The target is heat shock protein 15 from Paracoccus: MTDSPDGLRLDKWLFFARVFKSRAIAVERVEGGGVRVNDQPCNKPGKLVRPGDRVVVSAFGQVRALEITALGQRRGPATEAQALYHDLDEPA

The starting antibody Fv, numbered sequentially along its heavy (H:) and light (L:) chains, with target residues left unprefixed: VH: EVQLVQSGAEVKKPGSSVKVSCKASGGTFSLSAISWVRQAPGQGLEWMGGIGLLDGNTNYAQKFQGRVTITADESTSTAYMELSSLRSEDTAVYYCARKDYFSREGSVSWGQGTLVTVSS VL: NFMLTQPHSVSESPGKTVTISCTRSSGSISKYHVYWYQQRPGSAPTTVIYRNSERPSGVPDRFSGSIDSSSNSASLTISGLKTEDEADYYCQSFDFSIGMTVFGGGTKLTVL

The two are predicted to dock like this:
């Protein structure tokens, strides 16, 4: 399934949301064990994610928790990217 | 409640290394990030680097790249910062700071600080 | 790369209100959370504001934080000043997209 409205690859979403500055970095972090989706380790950059999914990212010596609110169509400007998620600070 | 307890003060000669420990309690250690921040006498806070404990990913400020190594041991809930090739201008208080992404407050907790004095 | 600029010092009388600014040099202050730390002489920093405007448990509600997108700045406001508020205050932000952590230069608050 390529980039359907029902889901987007994890690596593309991380790139569209400007969590990472390049898709290659997103792929590297996912494959390297730096990402959880809905509290489960995920090493598949092609894992489809949807609005409501929780993503935990470890990168740059930091940890960040996000709830996906939209998938996006492209890597747009920062304000468009910020609309793709909410920052989290507590477990569900 | 998250608490951070650091190792004691050290006196070092120029050219040597120092390794400061930061033992964490409370929260979930592996689901946090630890930063190291120093403060020279009369100066502001200076970020040195950090480690994301989910996978051990590190990042260092350019000024310290090549001299600082940040590590962690999950079994003891302890992070470490090692600074090599010490100079007199490395005299400072070294703090660890911790952010838990599952913390109810989402705030940053600070260790008590470790004075490192570098003198000939 | 960006900087966070704070006034070097501010002063005000007990019972009054003070505001400490923190201006981001490039990029938007609104993209990533701003934290505020209080440091009394001889002590470790403590967090007084996280996520722009939230207070940790035990921090009085006379401490407040805000963001002003038009001036590209964050502010710490302390109302009902007490002599125990005399301290250094630092803002801090982390730009996750480029992996950059920045502290402001610090502001010495004097309560006269």
């Amino acid at each position: 399934m390529t980039d359907s409205p029902d889901g987007l690859r994890l690596d593309k979403w991380l790139f569209f949301a400007r969590v990472f500055k390049s898709r290659a970095i997103a792929v590297e972090r996912v494959e390297g064990g730096g990402v959880r989706v809905n509290d489960q380790p995920c090493n598949k950059p092609g894992k489809l994610v949807r609005p409501g999914d929780r993503v935990v990212v470890s990168a740059f010596g930091q940890v960040r928790a996000l709830e996906i609110t939209a998938l996006g169509q492209r890597r747009g400007p920062a304000t468009e990217a910020q609309a793709l998620y909410h920052d989290l600070d507590e477990p569900a | 409640e998250v608490q951070l307890v650091q190792s004691g003060a050290e006196v070092k000669k120029p050219g040597s290394s120092v390794k400061v420990s930061c033992k964490a309690s409370g929260g979930t250690f592996s689901l946090s990030a630890i930063s190291w921040v120093r403060q020279a006498p009369g100066q502001g806070l200076e970020w040195m680097g950090g480690i994301g404990l989910l996978d051990g990913n590190t990042n260092y400020a350019q000024k310290f790249q090549g001299r600082v190594t940040i590590t962690a041991d999950e079994s003891t809930s302890t992070a470490y910062m090692e600074l090599s090739s010490l100079r007199s201008e490395d005299t400072a208080v070294y703090y660890c700071a911790r952010k838990d992404y599952f913390s109810r407050e989402g705030s940053v907790s600070w260790g008590q600080g470790t004075l490192v004095t570098v003198s000939s | 790369n960006f900087m966070l600029t704070q006034p070097h010092s501010v002063s005000e009388s007990p019972g009054k209100t003070v505001t400490i600014s923190c201006t981001r040099s490039s990029g938007s202050i609104s993209k990533y959370h701003v934290y505020w730390y209080q440091q009394r002489p001889g002590s470790a920093p403590t967090t007084v504001i996280y996520r722009n405007s939230e207070r940790p448990s035990g921090v009085p509600d006379r401490f407040s934080g805000s963001i002003d997108s038009s001036s590209n700045s964050a502010s710490l406001t302390i109302s009902g000043l007490k002599t125990e508020d005399e301290a250094d205050y630092y803002c801090q932000s982390f730009d996750f997209s480029i992996g950059m952590t920045v502290f402001g230069g610090g502001t010495k608050l004097t309560v006269l």

All structures and binding changes here are computed predictions, not laboratory measurements.

The first variant combines H:Asn57 to Val, L:Arg51 to Lys and L:Phe96 to His. Predicted verdict: a greatly impaired binder. In the parent sequence, H:Asn57 hydrogen-bonds to the backbone of Phe60 and Gly61, L:Arg51 forms a salt bridge with Asp89, and L:Phe96 rests against Val19, Val57, Ala59, Gln62 and Arg64. The variant cannot be placed reliably, and no single mutation can be blamed.

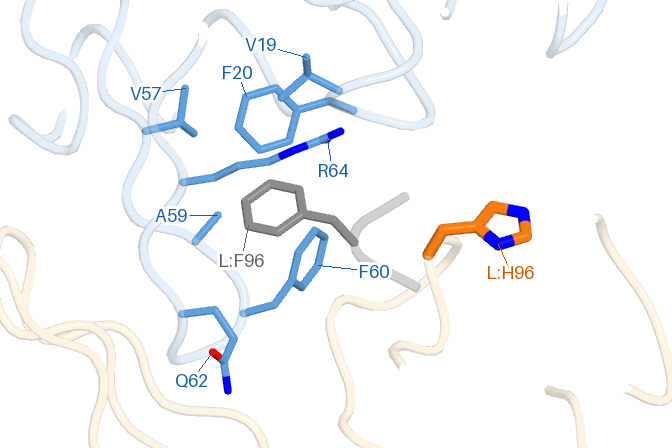
L:Phe96 to His, overlaid on the parent's pose near Val19, Val57 and Gln62, with the old side chain gray, the new one orange and target residues blue. These views use one predicted model apiece and draw its polar contacts as dashes; a bond that most other predictions lack is treated as absent in the text.

The predicted affinity conferred by H:Ile51 to Val with H:Asn57 to Val trails that of the parent sequence. H:Ile51 bonds to Gly61 through its backbone, which valine could also do, but valine cannot replace the polar side chain of H:Asn57. That loss is a plausible cause, although there is no dependable structure to check.

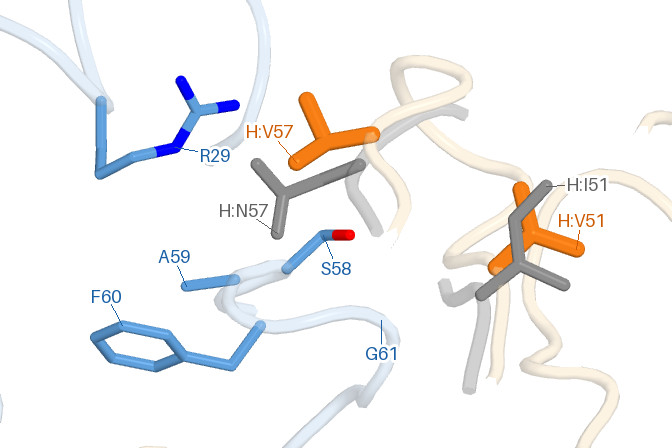
H:Ile51 to Val and H:Asn57 to Val, beside Ala59, Phe60 and Gly61.

With H:Gly52 to His and H:Phe102 to Tyr, modelled binding appears sharply diminished. H:Gly52 lies close to Ser58 and Gly61 through Val63, where a ring may not fit, while H:Phe102 contacts Arg54 and Glu90. The variant's placement is uncertain, and either mutation could be responsible.

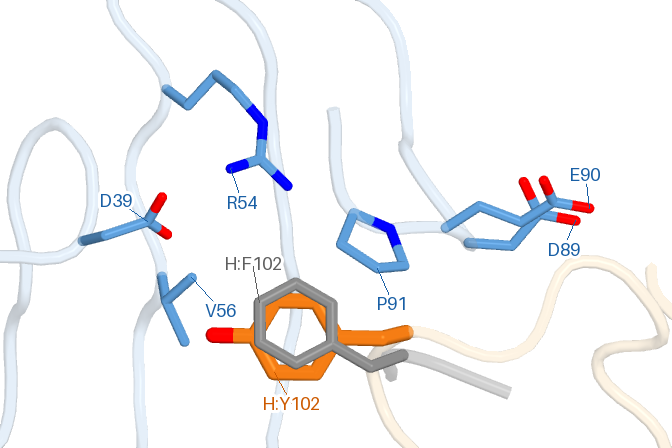
H:Phe102 to Tyr, overlaid on the parent's pose near Arg54, Val56 and Glu90.

Next come H:Asn57 to Thr, H:Thr58 to Leu and H:Phe102 to Asp. Predicted verdict: an impaired binder. H:Thr58 only grazes Gly61, but the other mutations alter a hydrogen-bonding side chain and put a negative charge where a ring meets Glu90. No clear binding arrangement emerges, and the starting design remains the parent sequence.

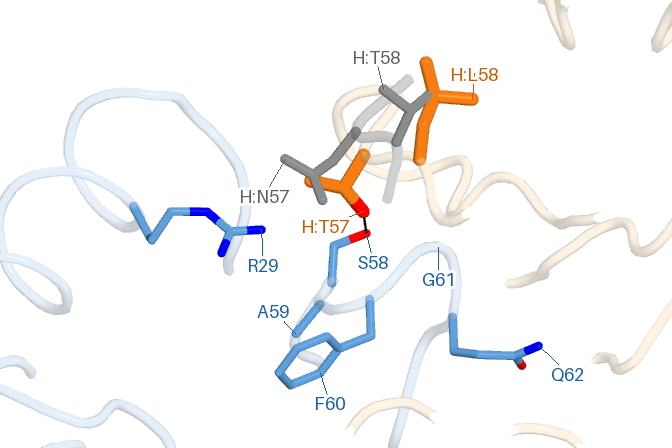
H:Asn57 to Thr and H:Thr58 to Leu, near Phe60 and Gly61.

The computed affinity with L:Met100 to Leu roughly equals that of the parent sequence. Neither side chain makes lasting contact with the target, which fits the neutral result. Methionine stays.

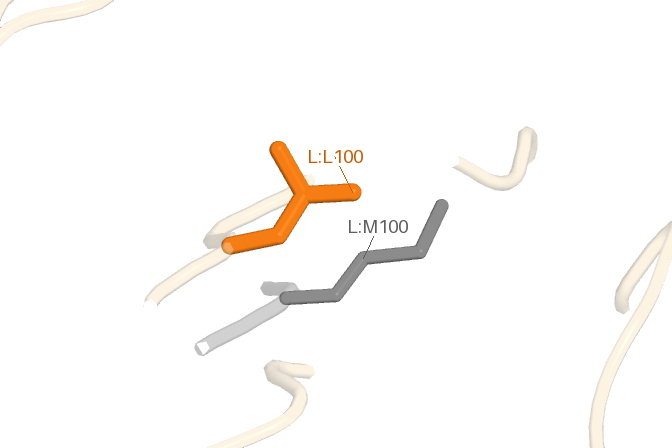
L:Met100 to Leu, with no target residue close enough to draw.

In the presence of H:Asn57 to Asp, H:Tyr101 to Ile and L:Phe96 to Tyr, predicted binding is enhanced. H:Asp57 keeps the hydrogen bonds to the Phe60 and Gly61 backbone and adds a salt bridge with Arg29. H:Ile101 still touches Val56 and Val63 but gives up Ala65, and L:Tyr96 retains only Gln62 and Arg64. The new charge pair is an attractive explanation, though it is not tested alone. This variant becomes the parent sequence.

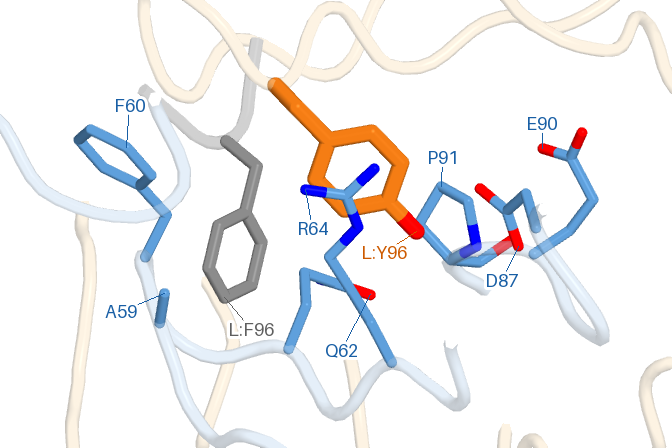
L:Phe96 to Tyr, near Gln62, Arg64 and Glu90.

For H:Lys99 to Arg with L:Asn52 to Tyr, the predicted verdict is a roughly equivalent binder. H:Arg99 trades lysine's salt bridge with Asp89 for a hydrogen bond to the Val63 backbone, perhaps an even exchange. Neither L:Asn52 nor L:Tyr52 engages the target steadily. The pair is not kept.

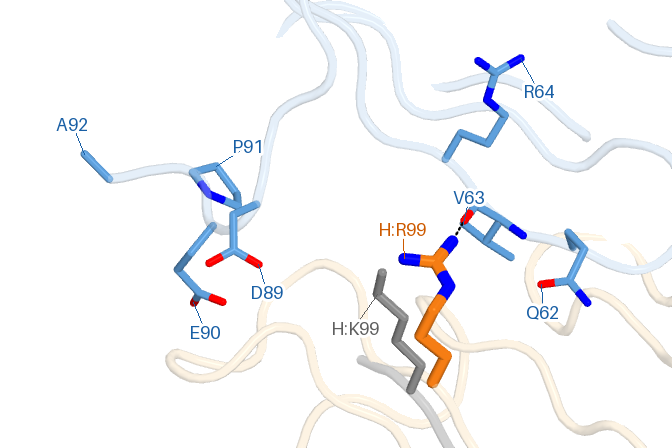
H:Lys99 to Arg, near Val63 and Asp89.

The affinity expected from H:Asp57 to Val with L:Gln92 to Ile falls below that of the parent sequence. Valine loses the salt bridge to Arg29 and the hydrogen bonds to Phe60 and Gly61. Since the light-chain position has no persistent target contact in either form, the missing carboxylate is the likelier cause.

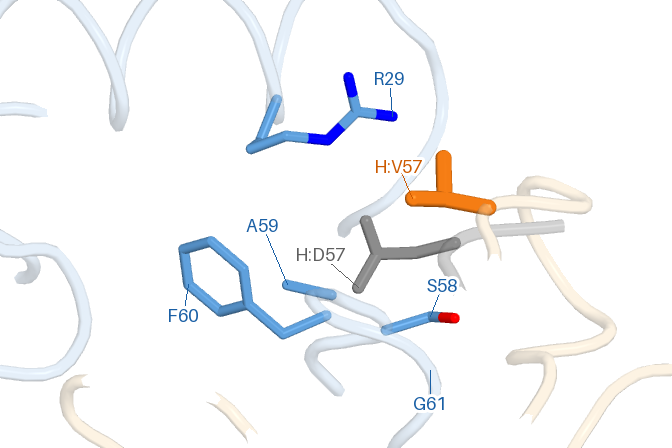
H:Asp57 to Val, near Arg29, Phe60 and Gly61.

With H:Asp55 to Gly, modelled binding appears enhanced. Aspartate contacts Gly34 and hydrogen-bonds to Ser58, whereas glycine merely brushes Gly32 through Gly34. However, the backbones of H:Gly52 and H:Leu54 now bond to Ser58, and H:Leu54 gains contact with Val35. Removing a side chain may let the whole loop settle more favorably. The mutation is carried forward.

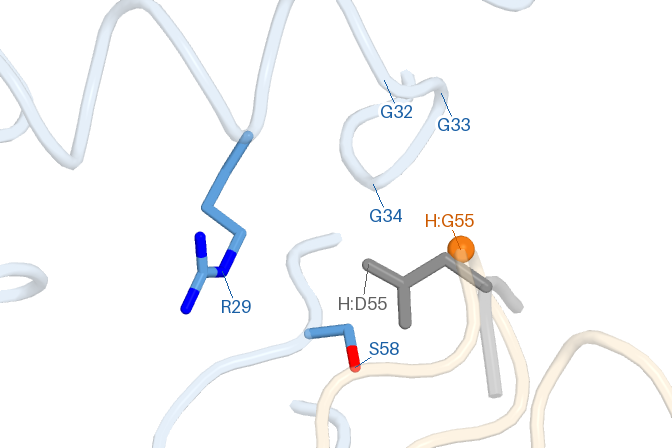
H:Asp55 to Gly, beside Gly32, Gly33, Gly34 and Ser58.

The next variant carries L:His33 to Asn. Predicted verdict: an improved binder. Histidine hardly reaches Glu90, while asparagine hydrogen-bonds to the Asp89 backbone, bonds to Glu90 through its own backbone, and lies against Glu90 and Pro91. Elsewhere, H:Asn59 and L:Lys31 gain hydrogen bonds to Phe60 and Gln82 respectively, although L:Arg51 loses some contact with Asp89. A compact amide seems to suit the target's tail, and it joins the parent sequence.

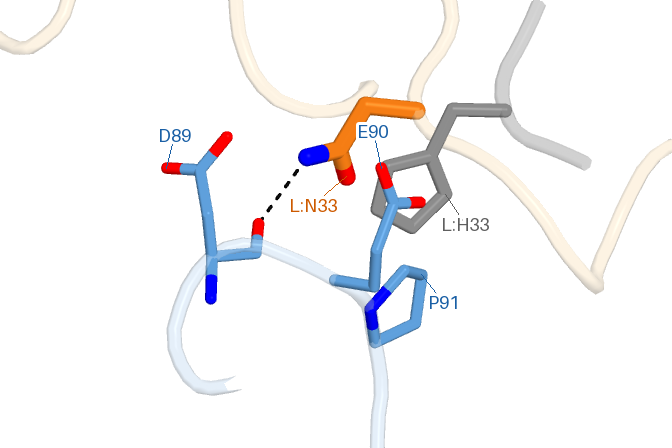
L:His33 to Asn, beside Asp89, Glu90 and Pro91.

The predicted affinity conferred by H:Ile51 to Leu trails that of the parent sequence. Isoleucine makes only marginal contact with Gly61 here, and leucine gains a backbone hydrogen bond to it, so the contacts do not explain the decline. Isoleucine stays.

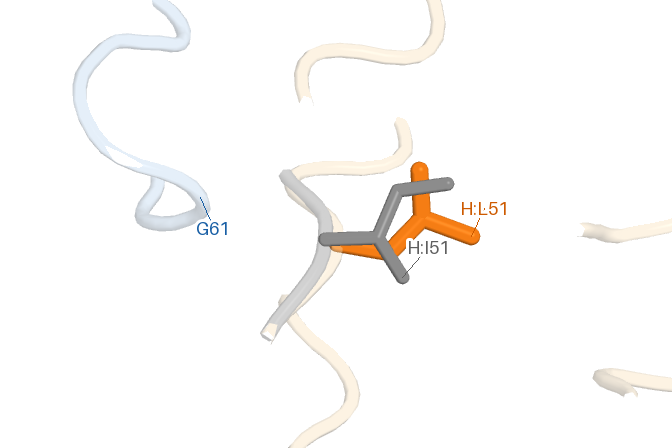
H:Ile51 to Leu, next to Gly61.

In the presence of H:Ile101 to Tyr, computed binding is diminished. Isoleucine sits against Val63 and Arg64. Tyrosine hydrogen-bonds to Gln62 and the Val63 backbone and touches Asp89, but it leaves Arg64, and H:Asn59 loses its bond to Phe60. The larger ring may shift the fit at a cost its new bonds cannot repay, and it is not retained.

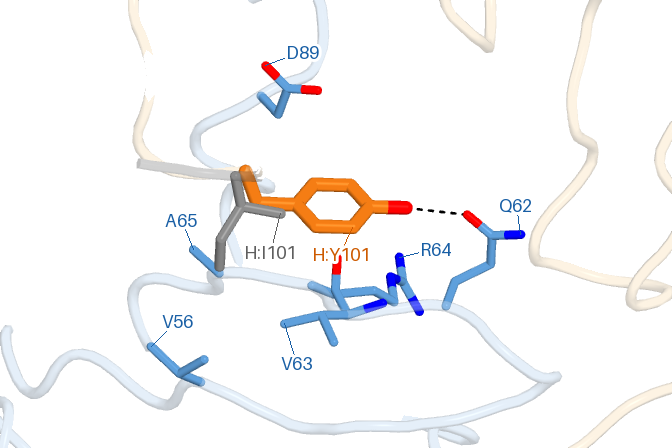
H:Ile101 to Tyr, among Gln62, Val63, Arg64 and Asp89.

For H:Lys99 to Arg with L:Phe94 to Asn, the predicted verdict is an improved binder. This time arginine reaches the Val63 backbone while keeping the Asp89 salt bridge, as its broad guanidinium group allows. L:Asn94 largely gives up the ring's contact with Gln62, and H:Ile51 gains a backbone bond to Gly61. Arginine brought no gain with a different partner and parent sequence, so credit belongs to the pair, and both are kept.

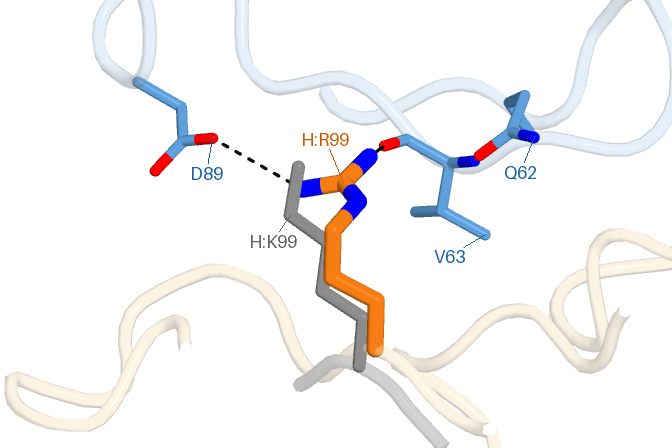
H:Lys99 to Arg, near Gln62, Val63 and Asp89.

The affinity expected from L:Asn33 to His is lower than that of the parent sequence. Histidine preserves the backbone-mediated bonds and the packing against Glu90 and Pro91, but lacks asparagine's side-chain hydrogen bond to Glu90. That may account for the difference, and asparagine stays.

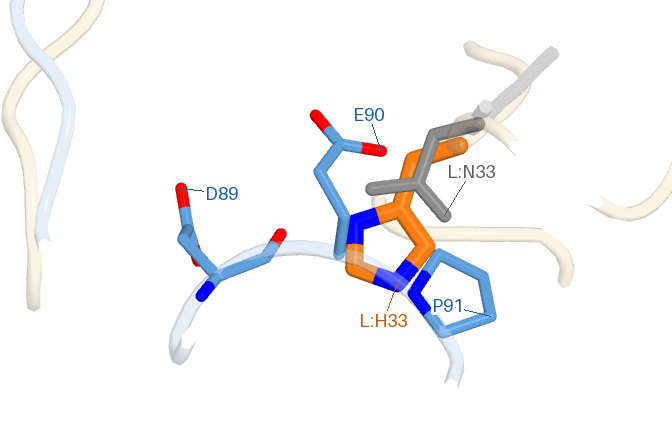
L:Asn33 to His, beside Asp89, Glu90 and Pro91.

With L:Lys31 to Glu, modelled binding appears greatly diminished. Glutamate touches Gln82 but loses lysine's hydrogen bond to it. The heavy chain also shifts: H:Ile51 and H:Gly52 lose their backbone bonds to Gly61, while H:Asp57 gains bonds to Ser58 and Ala59. Reversing a charge on the side facing the target's acidic tail may disturb the overall docking. Lysine is retained.

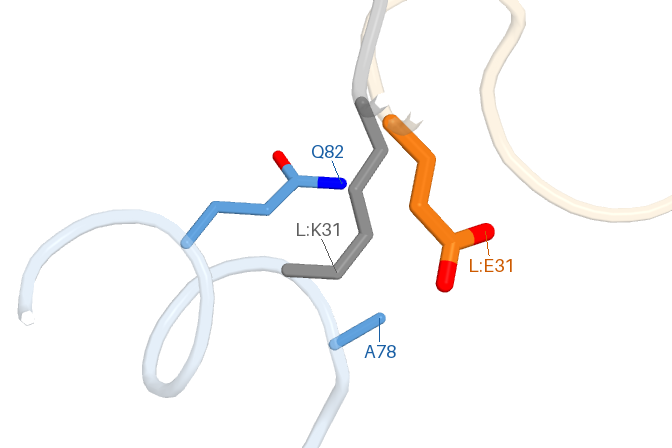
L:Lys31 to Glu, with the parent overlaid on the variant's pose, near Ala78 and Gln82.

For L:Ser30 to His, the predicted verdict is an essentially equivalent binder, and serine stays. Both residues only skim Pro91. L:Lys31 loses its hydrogen bond to Gln82 here too, which suggests that this bond alone does not explain the large penalty for glutamate.

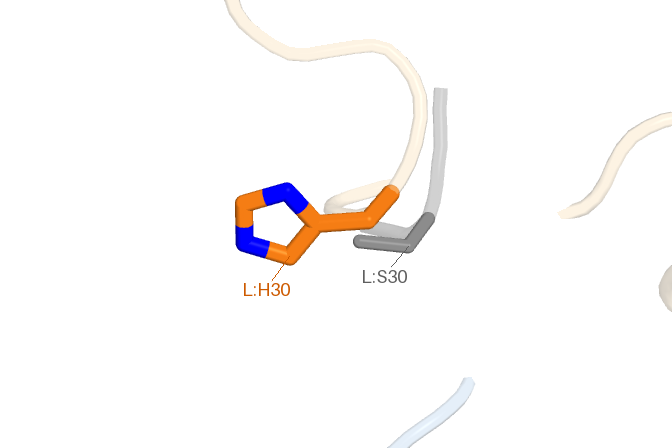
L:Ser30 to His, with no target residue near enough to be shown.

The best design overall, predicted to bind far better than the start, is: VH: EVQLVQSGAEVKKPGSSVKVSCKASGGTFSLSAISWVRQAPGQGLEWMGGIGLLGGDTNYAQKFQGRVTITADESTSTAYMELSSLRSEDTAVYYCARRDIFSREGSVSWGQGTLVTVSS VL: NFMLTQPHSVSESPGKTVTISCTRSSGSISKYNVYWYQQRPGSAPTTVIYRNSERPSGVPDRFSGSIDSSSNSASLTISGLKTEDEADYYCQSNDYSIGMTVFGGGTKLTVL

It carries H:Asp55 to Gly, H:Asn57 to Asp, H:Lys99 to Arg, H:Tyr101 to Ile, L:His33 to Asn, L:Phe94 to Asn and L:Phe96 to Tyr, and its interface is modelled with confidence.

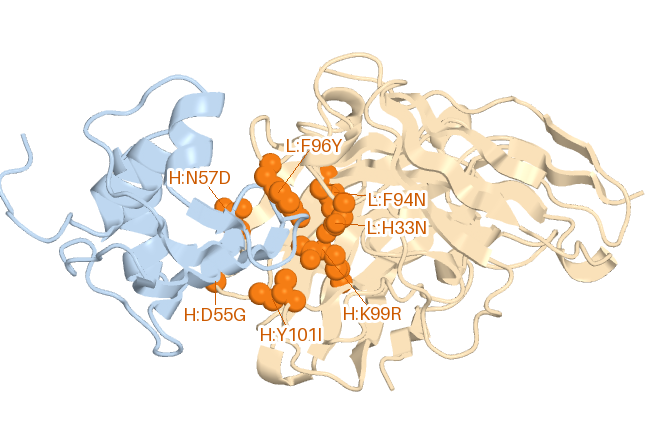
The final complex, with the target pale blue, the binder pale orange and side chains that differ from the start as orange spheres.

The predictions favor a binder that holds both the target's Ser58 to Arg64 segment and its acidic tail. At the first site, they favor a short carboxylate, H:Asp57, that pairs with Arg29 and bonds to the Phe60 and Gly61 backbone. The neighboring loop does best with little bulk at H:Gly55, while H:Gly52 supplies backbone bonds and hydrophobic H:Leu54 covers Gly34 through Arg36 and Val56. Aliphatic H:Ile101 suits Val63 and Arg64, and H:Arg99, introduced alongside L:Asn94, links that strand to Asp89.

Toward the tail, the favored design has a small amide at L:Asn33 for Asp89 through Pro91, and positive side chains at L:Arg51 by Asp89 and L:Lys31 by Gln82. Single mutations argue against L:Glu31 above all, and also against L:His33, H:Leu51 and H:Tyr101. Combined mutations cast doubt on valine or threonine in place of H:Asp57, on bulk at H:Gly52 and on replacing H:Phe102. An added hydrogen bond does not by itself ensure better predicted binding, so each mutation is best judged across the whole interface.